The target is GTP cyclohydrolase 1 feedback regulatory protein from Ixodes, or possibly one domain of it: MPYLLVWSQVPGAAPTYLDGSQDPALLKELGGKVNKPVFSKRTLVKVDDTPCSVLNKLEVMGYKVLAVSGDTLGTVWTVHKS

The starting design is a 68-residue, three-helix minibinder: SEEERERRIMRIIRRIRRLVRAGRLSRAEMQDFVNQAGASLANGEDSPKVEEPLRRLVLRVLAVLRAQ

Backbone model:
Amino acid sequence: MPYLLVWSQVPGAAPTYLDGSQDPALLKELGGKVNKPVFSKRTLVKVDDTPCSVLNKLEVMGYKVLAVSGDTLGTVWTVHKS
Amino acid sequence: SEEERERRIMRIIRRIRRLVRAGRLSRAEMQDFVNQAGASLANGEDSPKVEEPLRRLVLRVLAVLRAQ
Repeated sequence: MPYLLVWSQVPGAAPTYLDGSQDPALLKELGGKVNKPVFSKRTLVKVDDTPCSVLNKLEVMGYKVLAVSGDTLGTVWTVHKS
Repeated sequence: SEEERERRIMRIIRRIRRLVRAGRLSRAEMQDFVNQAGASLANGEDSPKVEEPLRRLVLRVLAVLRAQ
């Protein structure tokens, strides 16, 4: 079952980025857009919403937060749907 | 190629550094850069020759944003 990484530079503010899925249903539900940062080999999903809002929506979709980690660059939530 | 991608990224880093030093980026532009570059760094895909200068630039831009 898939893991997603949810990232935000400022925990109380938009935008929020997701790595690990580009599922159209997920994009529609979150209002996310595919975003290919020039600095990354990975394609991410950018959501113009706060991490709290995103995580609440992911919870409704069956995702659980397994871990939270942070550094000077921001905060990462690891979420999983079994 | 990977080398070609790395050269392109280094050119972008140098350009953004110049704009930051010249005071030519808005607060919104600086925040957008930090968000996109920070998200990329959090996933840890690039070699140290790209990742280290990018991280330094992100931290510099964060310091500028916080001073405002």

The site on the target combines strand residues, including L5, W7 and Y17, with loops carrying Q9, K36 through R42, and T72 and L73. All structures and outcomes here are computed from modelled interfaces rather than measured. Each round mutates the running best, initially the starting design.

Round 1. Is the L62F variant predicted to be a weaker or stronger partner for the target?

Prediction: Weaker, it appears. Binder L62, on helix 3, only grazes target Q9 and T72, and the variant cannot be placed reliably. The larger ring may be hard to accommodate.

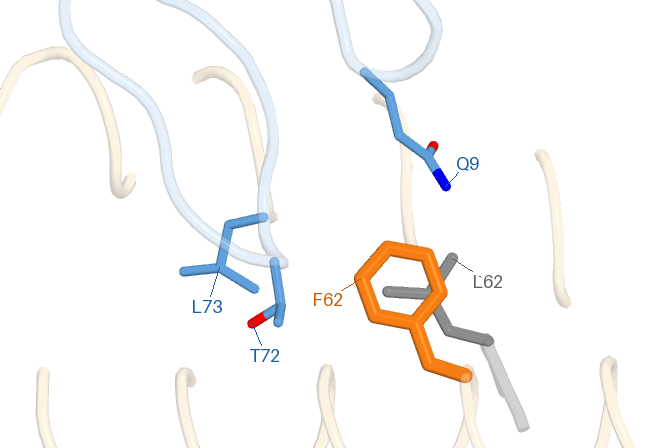
L62F near target Q9, T72 and L73, with the old side chain gray, the new one orange and target residues blue. Here and below, any dashes link polar atoms that lie close in one sampled model; a bond that most other predictions lack is treated as absent in the text.

Round 2. If we swap in Q36A, does the modelled binder hold on any differently?

Prediction: Yes, it loses hold. Binder Q36, on helix 2, brushes target Y17, N35 and P37. Alanine leaves the binding geometry uncertain, which such light contacts do not readily explain.

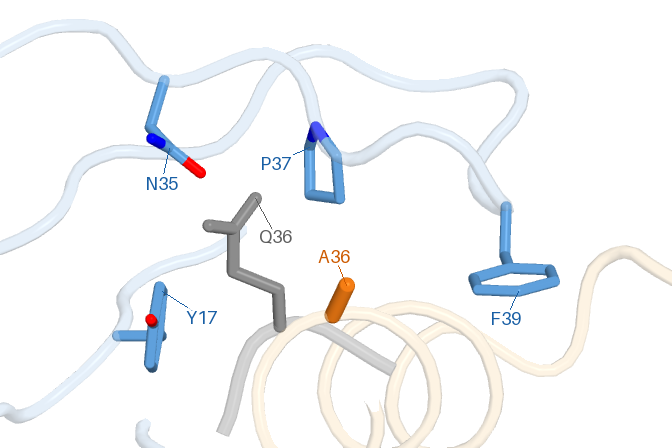
Q36A beside target Y17, N35, P37 and F39.

Round 3. What's the likely effect of R55V?

Prediction: Likely a loss in binding. Binder R55, on helix 3, rests against target L73. The variant has no dependable placement, perhaps because valine lacks arginine's reach.

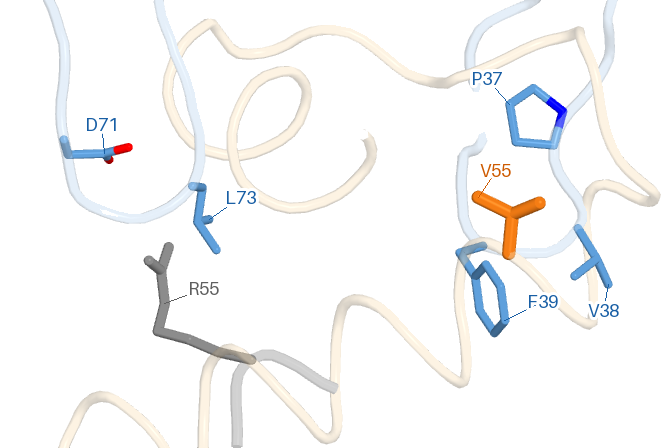
R55V laid onto the earlier design's pose, with target F39, D71 and L73.

Round 4. Is R55F expected to let the binder engage the target more strongly?

Prediction: No, less strongly. Replacing the arginine against target L73 again leaves the complex poorly defined. With small and large hydrophobic replacements both faring worse, arginine's charge or flexibility may matter.

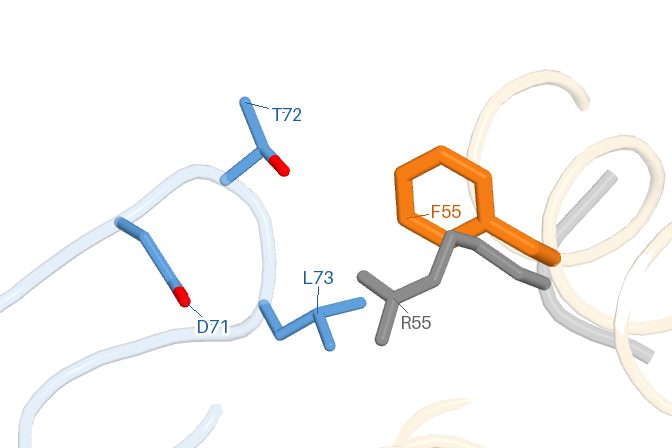
R55F beside target D71, T72 and L73.

Round 5. Does I9V make a weaker or stronger predicted partner?

Prediction: Weaker, it appears. Binder I9, on helix 1, lies against target F39, whereas the valine variant finds no convincing fit. Losing even one carbon may loosen the packing around that ring.

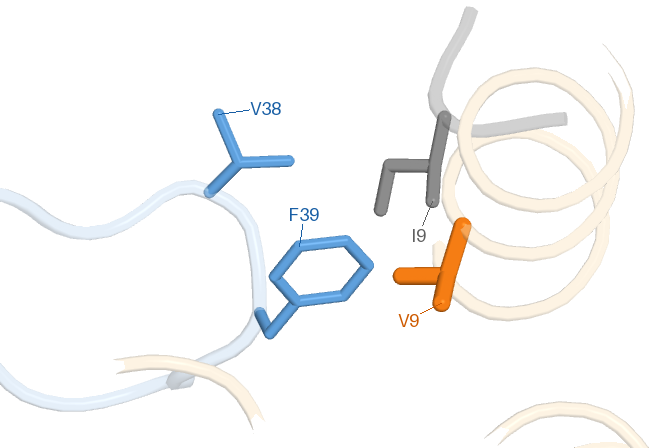
I9V next to target V38 and F39.

Round 6. With D32E, does the modelled hold change?

Prediction: Not really; same as before. Binder D32, on helix 2, has no consistent partner. The longer glutamate forms a salt bridge with target K46, and binder Q36 settles against target P37. Competition from water may limit the bridge's value. The starting design remains the running best.

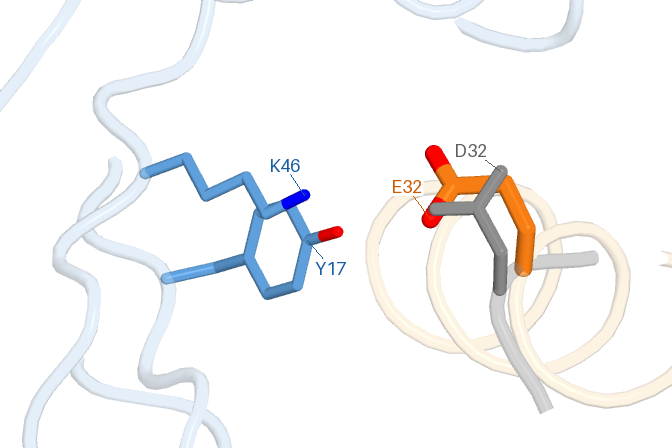
D32E with target Y17 and K46.

Round 7. What is R5K likely to do?

Prediction: Likely weaken binding. Binder R5, on helix 1, hydrogen-bonds to the backbone of target F39 and leans on target K41. Lysine keeps the charge but yields no trustworthy pose, suggesting that arginine's forked hydrogen-bonding tip matters in this design.

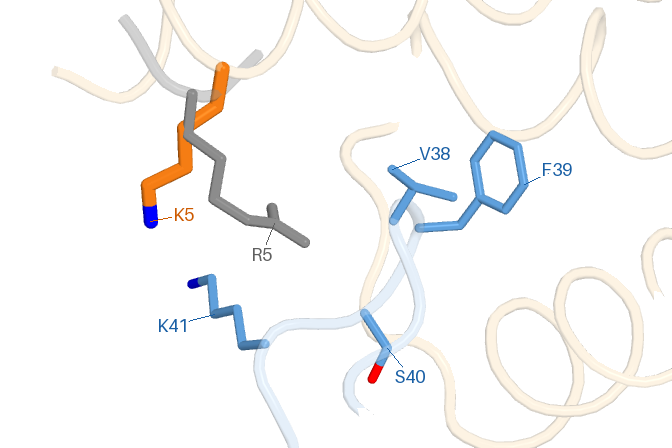
R5K alongside target V38 through K41.

Round 8. Will S40E strengthen the predicted engagement?

Prediction: Yes, greatly. Binder S40, on helix 2, touches target F39 and S40. Glutamate extends along target P37 through S40, hydrogen-bonding to the backbones of V38, F39 and S40 and to the S40 side chain. A carboxylate can accept several hydrogen bonds at once, which probably anchors this loop.

Binder I13 also gains contact with target F39, and binder Q36 with target V38, although binder R5 loses its backbone bond and sits near the like charge of target K41. S40E joins the running best.

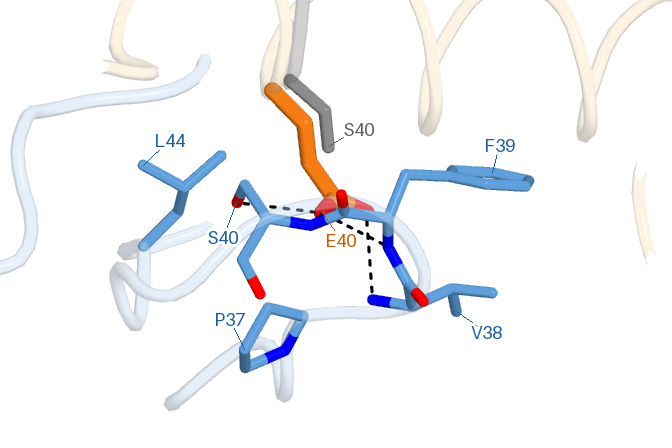
Binder S40E with target P37 through S40 and L44.

Round 9. Is the E40K variant a weaker or stronger predicted partner?

Prediction: Far weaker, it appears. Lysine reverses the charge and cannot accept the hydrogen bonds that glutamate takes from target V38, F39 and S40. That plausibly explains why no reliable complex emerges.

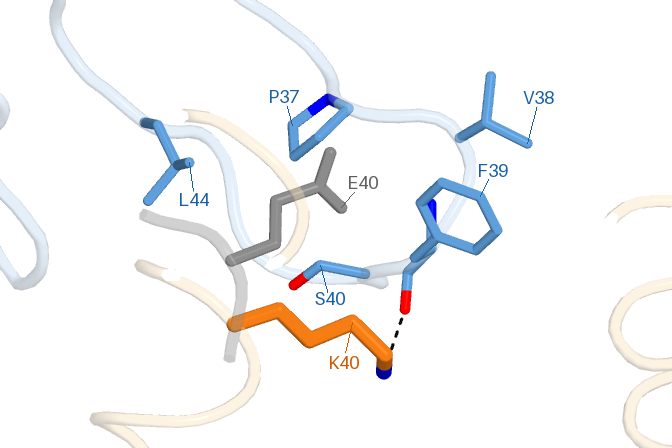
E40K with target P37 through S40 and L44.

Round 10. If we swap in D46V, does the modelled binder hold on any differently?

Prediction: Yes, it holds on far better. Binder D46, in the loop after helix 2, skims target F39, S40 and K41. Valine packs against target S40, while binder Q36 reaches target F39 and binder N43 hydrogen-bonds to the backbone of target L5. Removing a charge near binder E40 may help the surfaces close together. The running best becomes S40E+D46V.

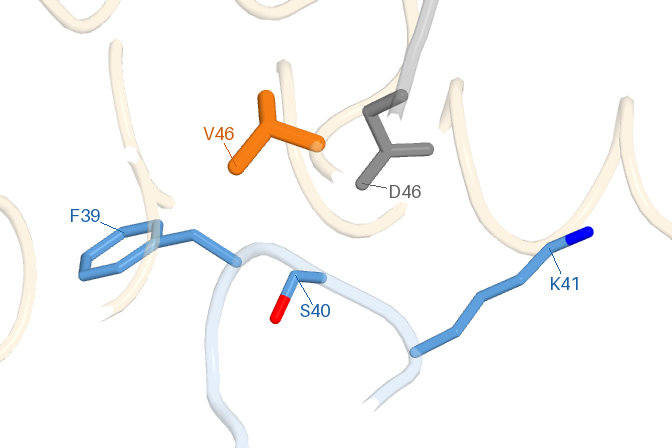
D46V beside target F39, S40 and K41.

Round 11. What's the likely effect of L54E?

Prediction: Likely a large loss in binding. Binder L54, on helix 3, contacts target F39. Glutamate does too, but binder I13, I16 and Q36 all lose their contact with that ring. Burying a charge probably disrupts the hydrophobic pocket around it.

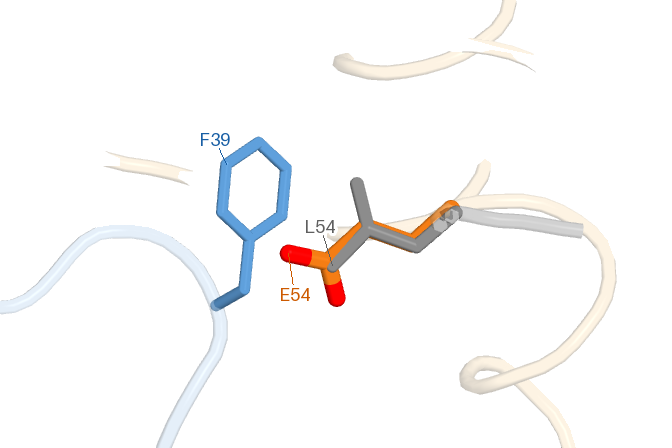
L54E next to target F39.

Round 12. Is I9G expected to let the binder engage more strongly?

Prediction: No, less strongly. Glycine hardly reaches target F39, where isoleucine packed. Binder I16 and Q36 also come away from the ring, and binder N43 loses its bond to target L5. As with valine, a smaller residue seems to underfill the pocket.

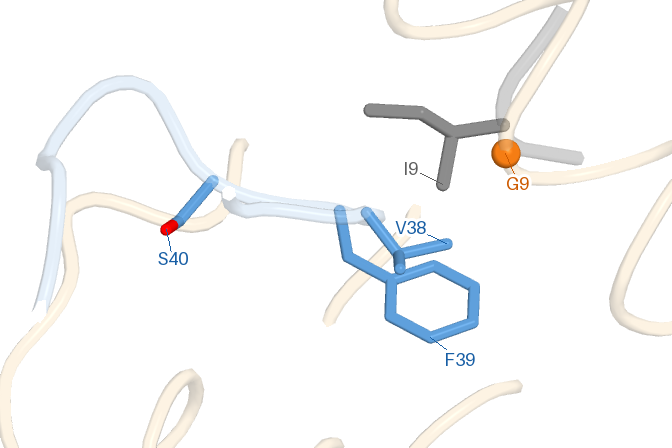
I9G near target V38, F39 and S40.

Round 13. Does E40I make a weaker or stronger predicted partner?

Prediction: Far weaker, it appears. Isoleucine's side chain cannot reproduce glutamate's hydrogen bonds to target V38, F39 and S40, and the binder's placement becomes uncertain. Serine, lysine and isoleucine all trail glutamate, suggesting that both reach and a carboxylate matter.

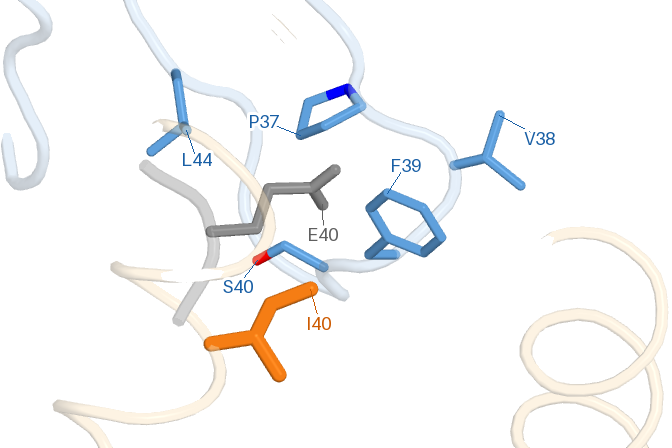
E40I with target P37 through S40 and L44.

Round 14. With V34A, does the modelled hold change?

Prediction: Not really. Binder V34, on helix 2, sits against target Q9, while alanine only brushes target W7 and Q9. A new hydrogen bond from binder N35 to target Q9 may compensate. The running best keeps valine.

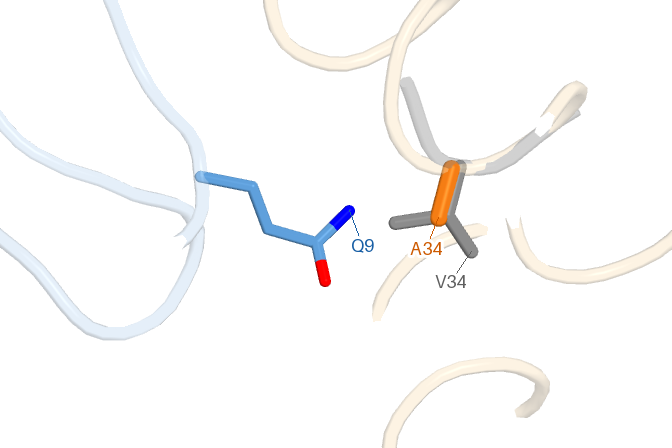
V34A beside target Q9.

Round 15. What is N43L likely to do?

Prediction: Likely improve binding. Binder N43, ending helix 2, contacts target L5 and L44 and hydrogen-bonds to the L5 backbone. Leucine gives up that bond but nestles among target L5, W7, Y17, L18 and L44. Covering this largely hydrophobic patch appears to be worth the trade, and N43L is carried forward.

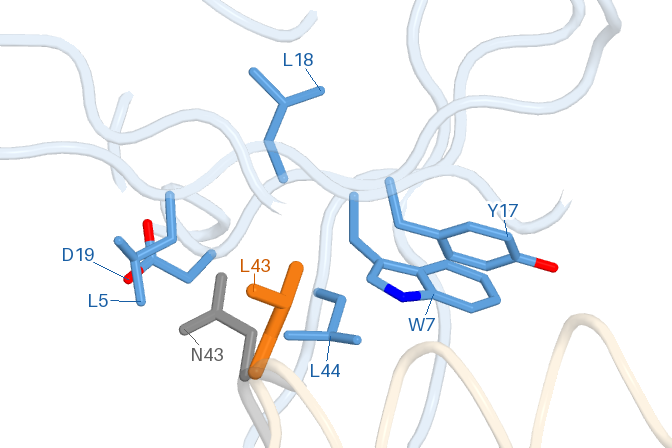
N43L among target L5, W7, Y17, L18, D19 and L44.

Round 16. Will L59D strengthen the predicted engagement?

Prediction: No, it stays about the same. Binder L59, on helix 3, rests on target L73, whereas aspartate only grazes target T72 and L73. Binder L41 picks up contact with L73, possibly offsetting the loss. The mutation is not kept.

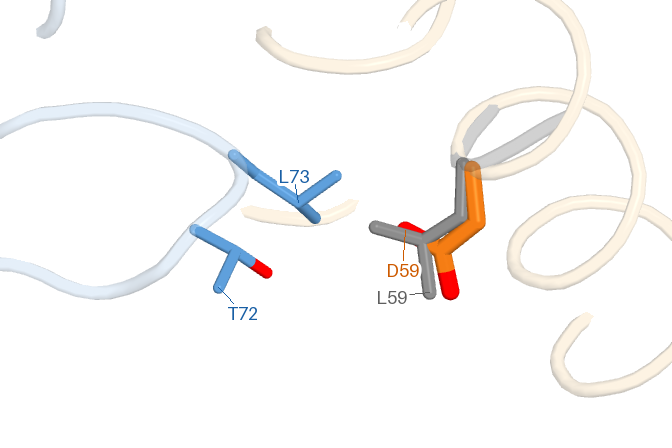
L59D near target T72 and L73.

Round 17. Is the E45L variant a weaker or stronger predicted partner?

Prediction: Apparently neither. Binder loop residue E45 forms a salt bridge with target R42. Leucine merely skims target S40, K41 and R42, and binder I12 loses contact with target V38. The bridge seems to contribute little, though E45 stays.

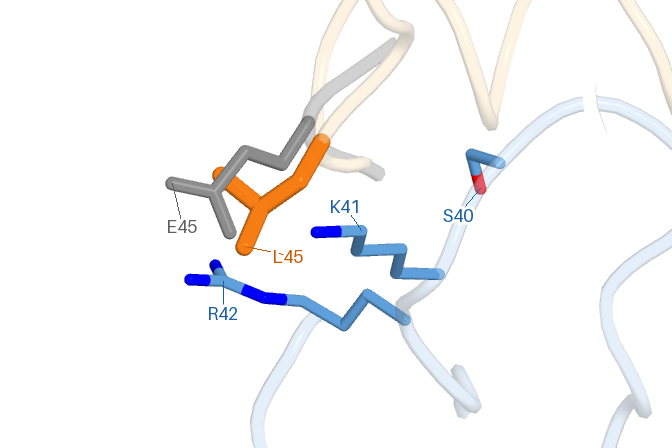
E45L beside target S40, K41 and R42.

Round 18. If we swap in L59R, does the modelled binder hold on any differently?

Prediction: Not really; same as before. Arginine trades leucine's packing on target L73 for glancing contact with T72 and L73. Binder I12 and R55 also lose their packing on target V38 and L73, respectively. Tolerance of either charge suggests a peripheral position, and the running best is unchanged.

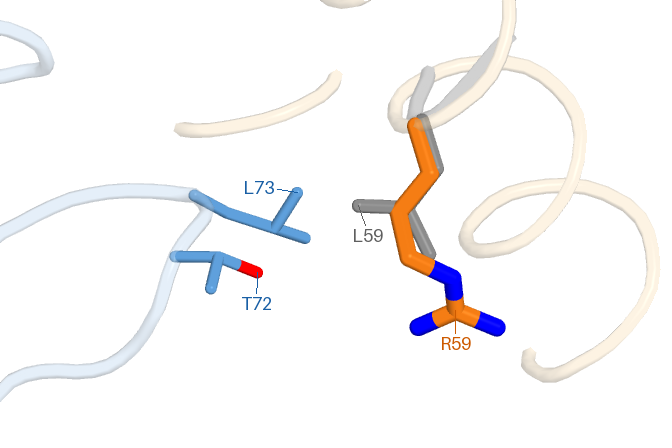
L59R near target T72 and L73.

The overall best is S40E+D46V+N43L, with a confidently modelled interface and far better predicted binding than the start: SEEERERRIMRIIRRIRRLVRAGRLSRAEMQDFVNQAGAELALGEVSPKVEEPLRRLVLRVLAVLRAQ

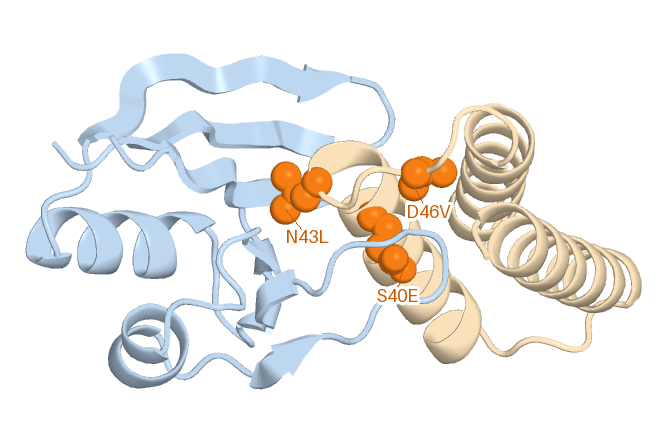
The whole final complex, with the target pale blue, the binder pale orange and the S40E+D46V+N43L side chains as orange spheres.

So what does this target want? The predictions favor glutamate at binder position 40 to hydrogen-bond with the backbone of the target's V38 to S40 loop, valine over aspartate at 46 beside that loop, and leucine at 43 to cover the hydrophobic strand patch. They also favor a well-filled nonpolar pocket for target F39, lined by binder I9, I12, I13, I16, F33, A37 and L54. Judging from the starting design, binder R5, Q36, R55 and L62 are worth keeping.

Binder positions 32, 34, 45 and 59 tolerate the replacements tried, and adding a salt bridge at 32 or removing one at 45 makes little predicted difference. The main things to avoid in the binder are shrinking I9, putting an acidic residue at 54, and exchanging E40 for a positive or hydrophobic side chain.